Nanobody substitutions against a sigma-70 region 2 protein

The target is an RNA polymerase sigma-70 region 2 domain-containing protein from Eubacteriales.

Target sequence: MKPPLKMLIEKYRNNLYTAAFNVCKNAQDAEDVVQDTFLQYWSQKKEFETEQHIRAWLLRVAINKAKNKNNTFFQAKRVPAGGLYGNPGLPVGGVVRIV

Starting nanobody binder (both chains numbered sequentially): QVQLQESGGGLVQAGGSLRLSCAASGSIDDDTLVGWYRQAPGKQRELVAHSLTELFIRYADSVKGRFTISRDNAKNTVYLQMNSLKPEDTAVYYCNAERKDAYGDVESYWGQGTQVTVSS

Backbone model:
Amino acid sequence: MKPPLKMLIEKYRNNLYTAAFNVCKNAQDAEDVVQDTFLQYWSQKKEFETEQHIRAWLLRVAINKAKNKNNTFFQAKRVPAGGLYGNPGLPVGGVVRIV
Amino acid sequence: QVQLQESGGGLVQAGGSLRLSCAASGSIDDDTLVGWYRQAPGKQRELVAHSLTELFIRYADSVKGRFTISRDNAKNTVYLQMNSLKPEDTAVYYCNAERKDAYGDVESYWGQGTQVTVSS
Repeated sequence: MKPPLKMLIEKYRNNLYTAAFNVCKNAQDAEDVVQDTFLQYWSQKKEFETEQHIRAWLLRVAINKAKNKNNTFFQAKRVPAGGLYGNPGLPVGGVVRIV
Repeated sequence: QVQLQESGGGLVQAGGSLRLSCAASGSIDDDTLVGWYRQAPGKQRELVAHSLTELFIRYADSVKGRFTISRDNAKNTVYLQMNSLKPEDTAVYYCNAERKDAYGDVESYWGQGTQVTVSS
């Protein structure tokens, strides 16, 4: 199932924020974790059977990202598909982003 | 497929403002990740701002509070309002759009870039 992304954000962002903040204890880091979690959801190809599976996945990913905020040695950065440079007007890469 | 064309660059004095526009030849919707990147001579291209839906907006630390990304999906246009410009903002600015294809793979599209030069 694929609910509208905006609906998922409106419904679950506060739950993700609370879970992330409880782990990283930093408001800005928790907000970044929420955004990165939804970016990962948006970019991945996994299909979920139920919305409850989506919720559980979002929470698990958010908690893991919040733990990684406390460990700066292993933080990953988002890069556009196909890298930082592409040809104007042409698609670049179509493969999973590095996160 | 999507073609992107930036406009609005130019020469401006420090402390001034510019508004960049990015016209897309295809539809932009809430499932399109839009962004602005910049590249100064001798430097790597870096993220300036990106937006996934109106709800999730992120800025580089160096531009927070000075730059604002926005979009008008009805006009297939992305904007970057740049205020309180500094010489360090001098770069070629690139529009980027990403969306899922029919197979669920993310495709990334780039514009040609527009030069912004901030004189002291």

All structures and outcomes here are computed predictions, not measurements.

Does making the binder substitutions F56->L and Y103->S sacrifice predicted binding strength?

Prediction: No, strength improves, and this design becomes the current lead. In CDR2, leucine keeps phenylalanine's packing against target I9, Q35 and F38 while giving up R13 and V34. CDR3 position 103 only grazes target K45 either way. A smaller side chain may suit position 56, but neither substitution is tested alone.

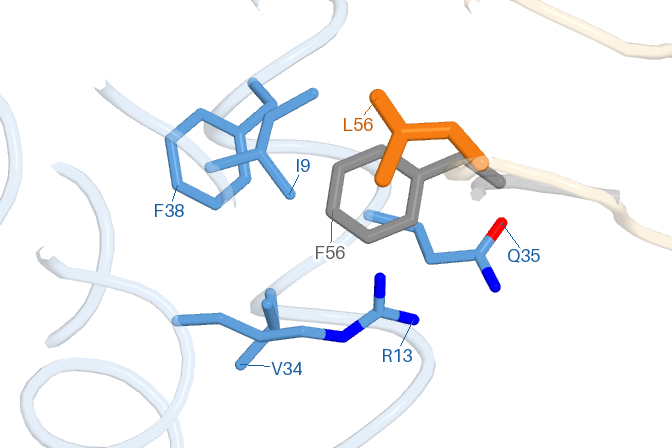
Binder F56->L beside target I9, R13, V34, Q35 and F38, with the old side chain gray, the new one orange and target residues blue. In every panel, a dashed line is a polar contact in that particular model; the text counts only contacts that most of the models share.

True or false: L55->E with G104->K would cost the current lead some predicted binding.

Prediction: True, binding is lost. CDR2 glutamate gains a salt bridge to target R13 but loses leucine's packing on K6 and I9 and its backbone hydrogen bond to R13. CDR3 position 104 remains peripheral. The charge pair may not repay the lost nonpolar contact.

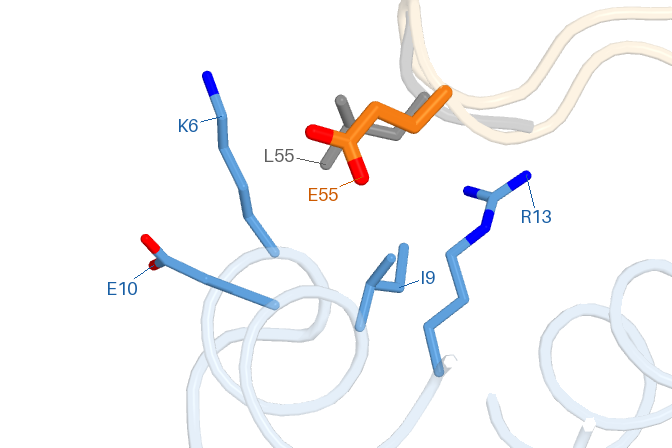
Binder L55->E beside target K6, I9, E10 and R13.

Determine whether predicted binding rises after R58->Y and K100->A.

Prediction: No, it falls. CDR2 tyrosine loses arginine's salt bridge to target D36 and hydrogen bond to the D32 backbone. CDR3 alanine rests against target S43 and K45 but cannot reproduce lysine's hydrogen bonds to the W42 and Q44 backbones. Either loss could matter.

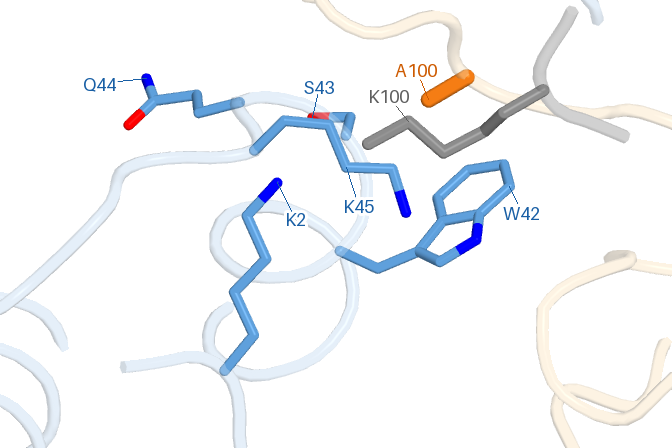
Binder K100->A beside target K2, W42, S43, Q44 and K45.

Explain what L33->Q with K100->Y does to predicted binding.

Prediction: It greatly impairs binding, and no reliable pose emerges. In the current lead, L33 of CDR1 lies against target L39 and W42. Putting a polar amide on that hydrophobic patch while removing the hydrogen-bonding lysine plausibly weakens neighboring anchors.

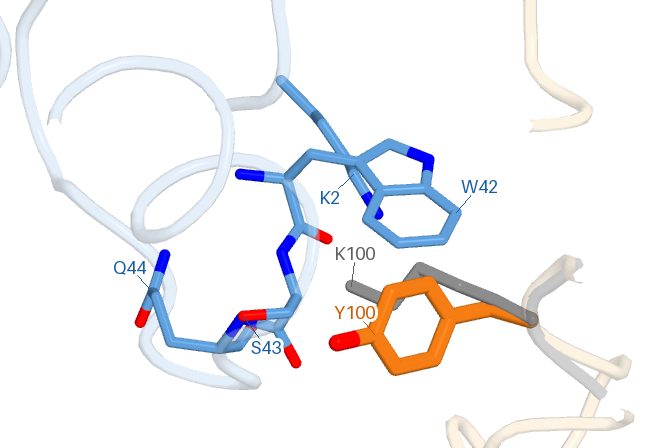
Binder K100->Y laid onto the earlier pose, near target K2, W42, S43 and Q44.

Is the version with L52->K and Y109->P predicted to bind better than the current lead?

Prediction: No, it is a far poorer binder, with no dependable placement. L52 of CDR2 normally sits against target L5, L39 and W42, an unfavorable place for a charge. Y109 has no consistent target contact in the current lead, though proline could distort CDR3.

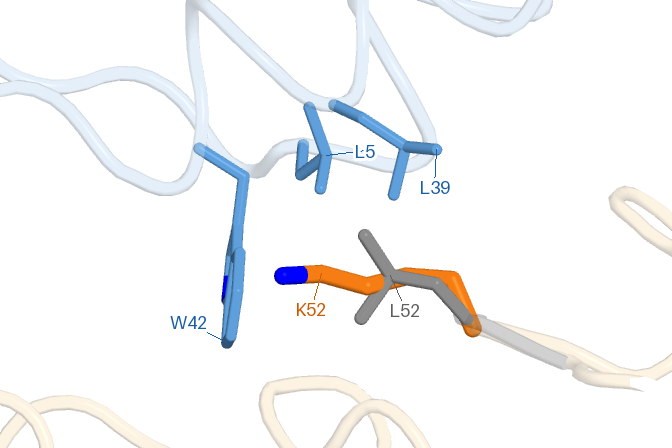
Binder L52->K laid onto the earlier pose, near target L5, L39 and W42.

Do T53->Q and L56->N, both in CDR2, sacrifice predicted binding strength?

Prediction: Yes, strength is sacrificed. Glutamine keeps threonine's contact with target L5 but exchanges K6 for I9, and binder L55 also leaves K6. Asparagine trades packing on target I9 and F38 for a hydrogen bond to the Q35 backbone. This design cannot show which exchange is costly.

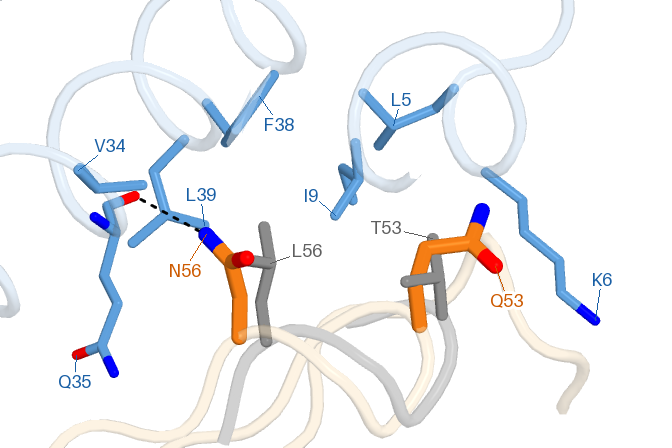
Binder L56->N and T53->Q beside target L5, K6, I9, Q35 and F38.

True or false: L55->V with R58->D would cost predicted binding.

Prediction: True, much is lost. The shorter valine retains only target I9. Aspartate at 58 finds a salt bridge to target K77 but sits near acidic D32 and D36, so repulsion probably replaces arginine's attraction.

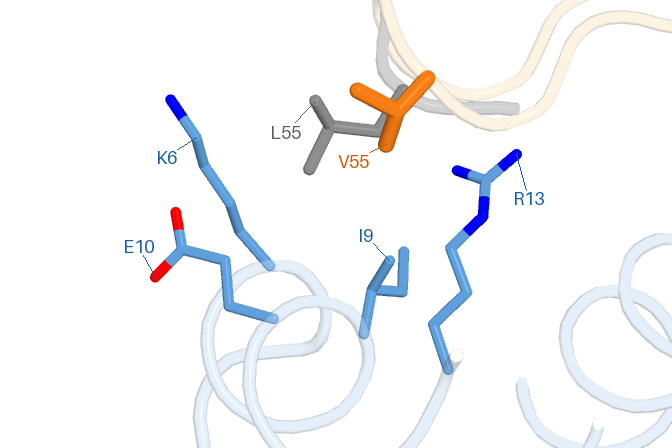
Binder L55->V beside target K6, I9, E10 and R13.

Determine whether predicted binding rises after L33->H and L56->Y.

Prediction: No, it falls sharply. Histidine hydrogen-bonds to target W42 and touches L84 but leaves L39. Tyrosine keeps leucine's contacts and adds target R13. The binder shifts, however, and its framework Y37 loses target P80 and L84, suggesting that one or both rings fit poorly.

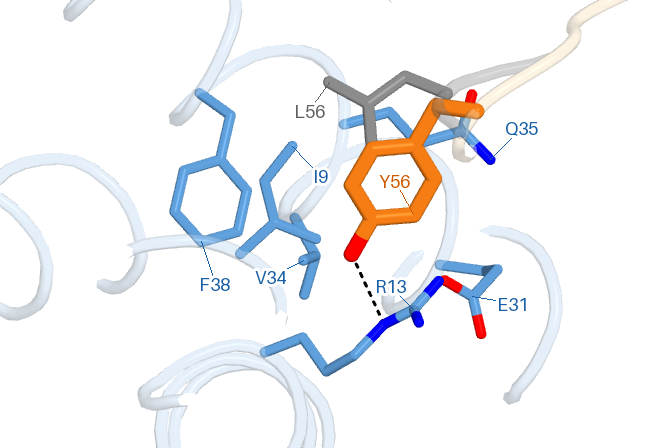
Binder L56->Y beside target I9, R13, Q35 and F38.

Explain what L33->D with T53->W does to predicted binding.

Prediction: It severely impairs binding. Aspartate keeps target W42 but loses L39, while tryptophan contacts only the L5 and K6 that threonine already reached. The binder moves, possibly because of charge on a hydrophobic surface or the added bulk.

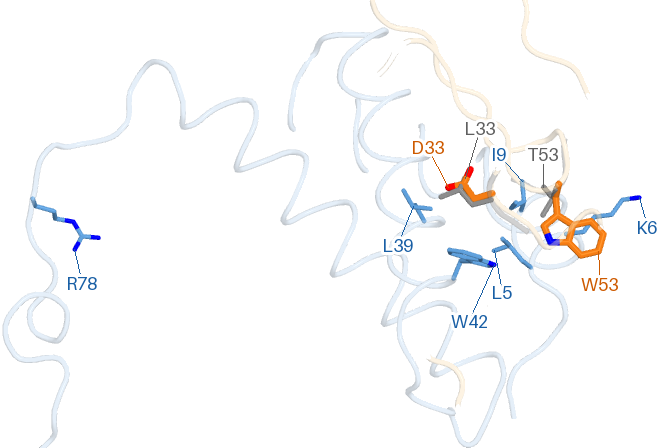
Binder L33->D and T53->W beside target L5, K6, L39 and W42.

Is the L52->N, Y109->Q version predicted to bind better than the current lead?

Prediction: No, it is much poorer. Asparagine retains target W42 but loses L5 and L39, and in the altered pose binder T53 leaves target L5 and K6. Position 109 has no lasting contact before or after, so lost hydrophobic packing at 52 is the likelier cause.

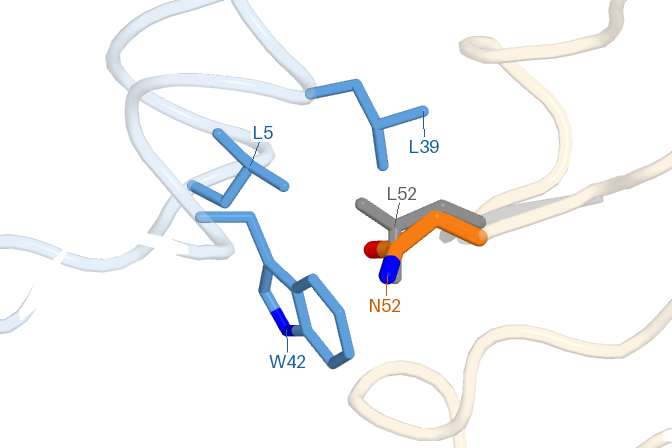
Binder L52->N beside target L5, L39 and W42.

Do D31->T and L52->D sacrifice predicted binding strength?

Prediction: Yes, a great deal. CDR1 position 31 loses its backbone hydrogen bond to target W42. Aspartate at 52 leaves target L5 and W42, lying against Q35 and L39 as the binder repositions. This again suggests that the patch prefers a nonpolar partner.

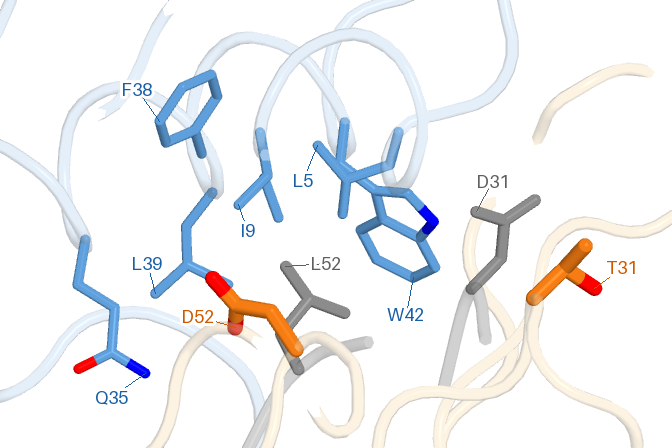
Binder L52->D and D31->T beside target L5, Q35, L39 and W42.

True or false: L56->N with I57->L would cost predicted binding.

Prediction: False; it gains binding and becomes the current lead. Asparagine again gives up target I9 and F38 to hydrogen-bond with the Q35 backbone, while position 57 keeps its own backbone bond to Q35. Binder E54 gains packing on target K6, and binder R58 on Q35 and D36. Since N56 also appeared in a poorer design, its partner substitution matters: T53->Q may have hurt, I57->L may help, or both.

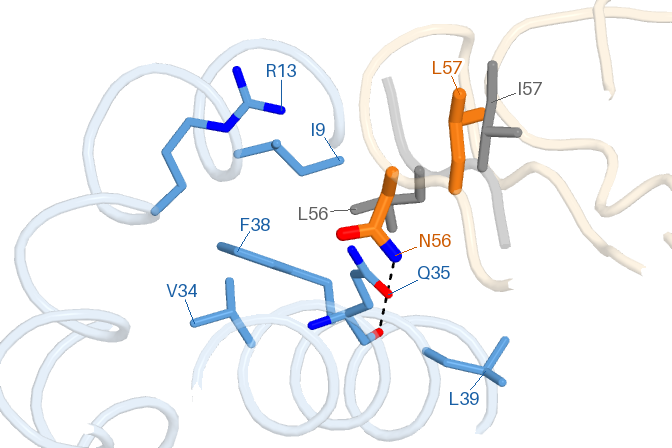
Binder L56->N and I57->L beside target I9, Q35, F38 and L39.

Determine whether predicted binding rises after R58->T and S108->G.

Prediction: No, it drops steeply, and the pose changes. Arginine now forms salt bridges with target D32 and D36, whereas short, neutral threonine merely brushes Q35. CDR3 glycine also gives up serine's contact with target A81. The missing charge pairs probably contribute.

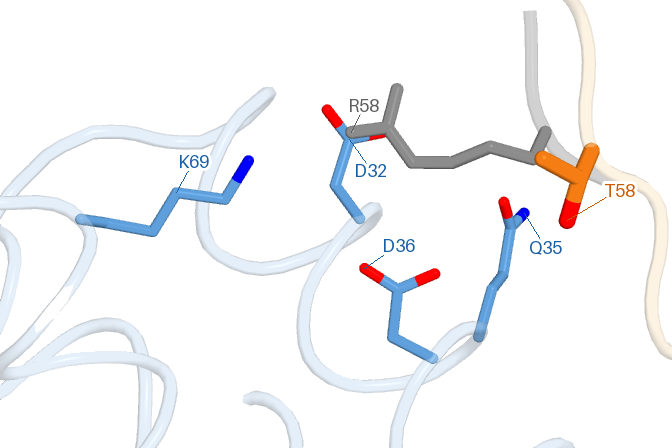
Binder R58->T beside target D32, Q35, D36 and K69.

Explain what L52->F with R99->G does to predicted binding.

Prediction: It strongly impairs binding. Phenylalanine touches target L5, L39 and W42, but the binder shifts and its N56 loses the hydrogen bond to target Q35. Position 99 only skims target W42 either way. The ring may be too large, or glycine may loosen CDR3.

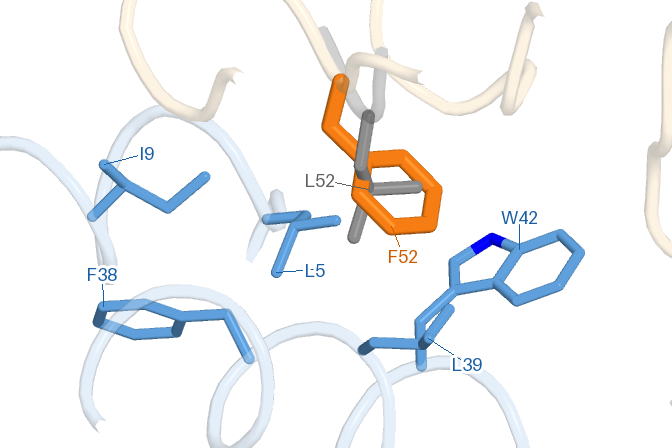
Binder L52->F beside target L5, F38, L39 and W42.

Is the D31->F, S103->K version predicted to bind better than the current lead?

Prediction: Yes, it is the better binder and becomes the current lead. Position 31 loses its backbone hydrogen bond to target W42 and has no regular contact, while 103 still hardly reaches target K45. These contacts do not explain the gain. It may be indirect, since binder T32 now packs against target W42 and binder L52 against F38.

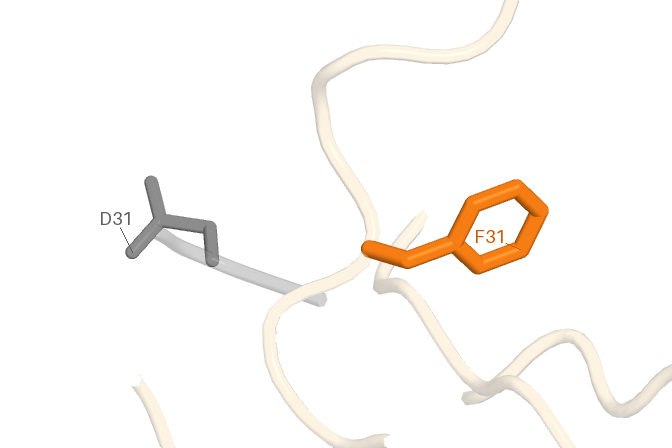
Binder D31->F with the old binder laid onto the new pose, and no target residue close enough to draw.

Do L55->D and R58->E sacrifice predicted binding strength?

Prediction: Yes, heavily, leaving no trustworthy pose. In the current lead, L55 lies along target K6, I9 and E10, and R58 pairs with target D32 and D36. Both replacements would bring negative charge toward acidic residues, a likely source of repulsion.

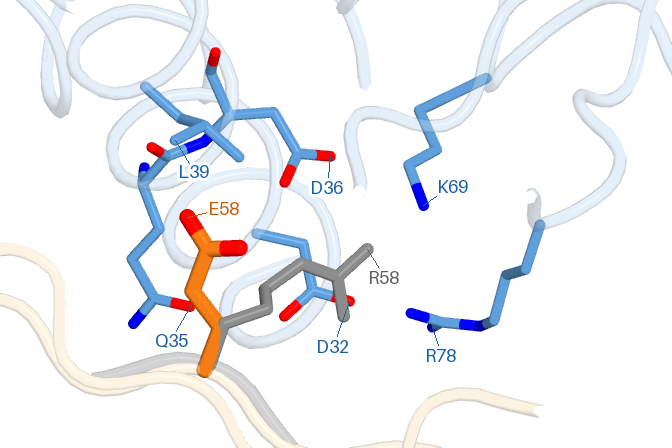
Binder R58->E laid onto the earlier pose, near target D32, Q35, D36 and K69.

True or false: L52->V with R58->K would cost predicted binding.

Prediction: True, the loss is large, and the binder is displaced. Valine keeps target L39 but loses L5, F38 and W42. Lysine keeps the salt bridge to target D36 but not D32. Although both substitutions are conservative, reach and shape appear to matter alongside chemical class.

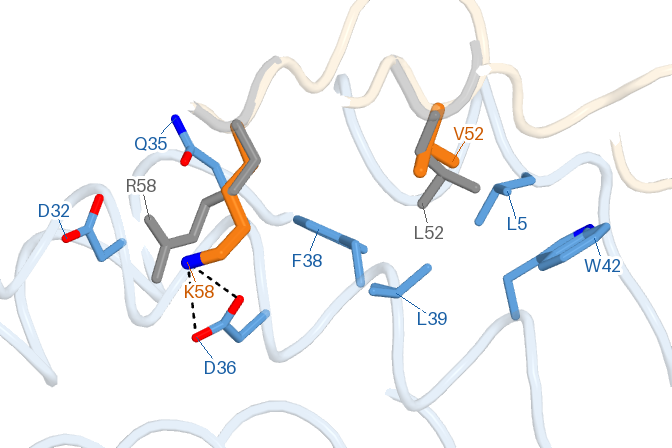
Binder R58->K and L52->V beside target L5, D32, D36, F38, L39 and W42.

Determine whether predicted binding rises after Y59->K and V106->Y.

Prediction: No, it falls a long way, and the pose becomes uncertain. Y59 of CDR2 has no stable target contact, while V106 of CDR3 rests on target W42. Tyrosine could crowd that site, although an indirect effect from 59 remains possible.

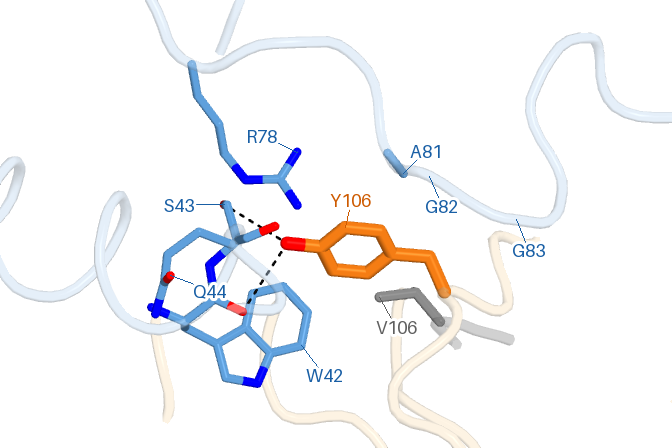
Binder V106->Y laid onto the earlier pose, near target W42, S43, A81 and G82.

Explain what L33->Y with Y59->M does to predicted binding.

Prediction: It greatly impairs binding. Tyrosine keeps leucine's contacts with target L39 and W42, and 59 still makes no steady contact. Yet the binder shifts, and its L55 loses target K6, E10 and R13. Extra bulk at 33 may pry CDR2 out of place.

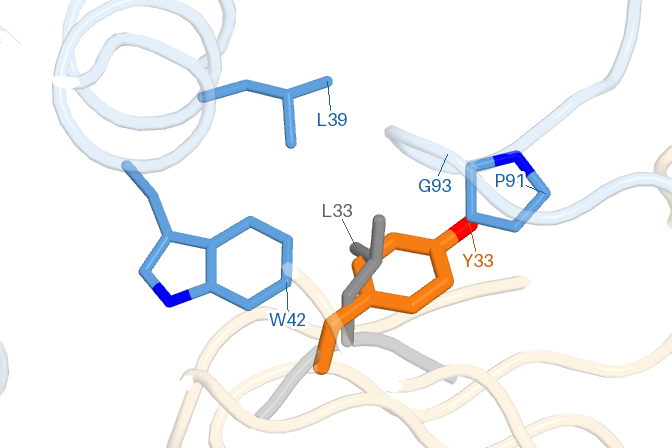
Binder L33->Y beside target L39, W42, P91 and G93.

The best design carries D31->F, F56->N, I57->L and Y103->K. Its modelled interface is confident, and it is predicted to bind far better than the starting nanobody.

Final sequence: QVQLQESGGGLVQAGGSLRLSCAASGSIDDFTLVGWYRQAPGKQRELVAHSLTELNLRYADSVKGRFTISRDNAKNTVYLQMNSLKPEDTAVYYCNAERKDAKGDVESYWGQGTQVTVSS

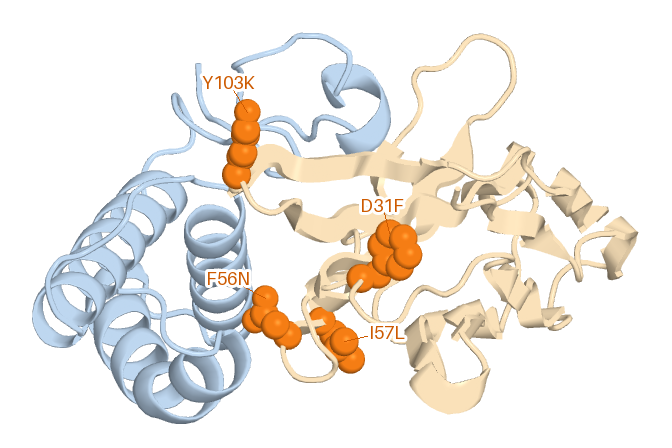
The final complex, with the target pale blue, the binder pale orange and side chains that differ from the start as orange spheres.

Because substitutions came in pairs, preferences at single positions are inferences. The predictions favor leucine at binder 33 and 52, covering the target's helical hydrophobic patch of L5, F38, L39 and W42. They favor leucine at 55 along target K6, I9 and E10, compact threonine at 53, and arginine at 58 spanning target D32 and D36. Binder N56 with L57 suits hydrogen bonding to target Q35. In CDR3, the predictions favor keeping K100 for the target's W42 and Q44 backbones and valine at 106 against W42. Binder F31 and K103 are favored together, without a clear direct contact.

The predictions argue against polar or bulky replacements at binder 33 and 52, shortening 52 or 55, acids at 55 or 58, and even lysine in place of R58.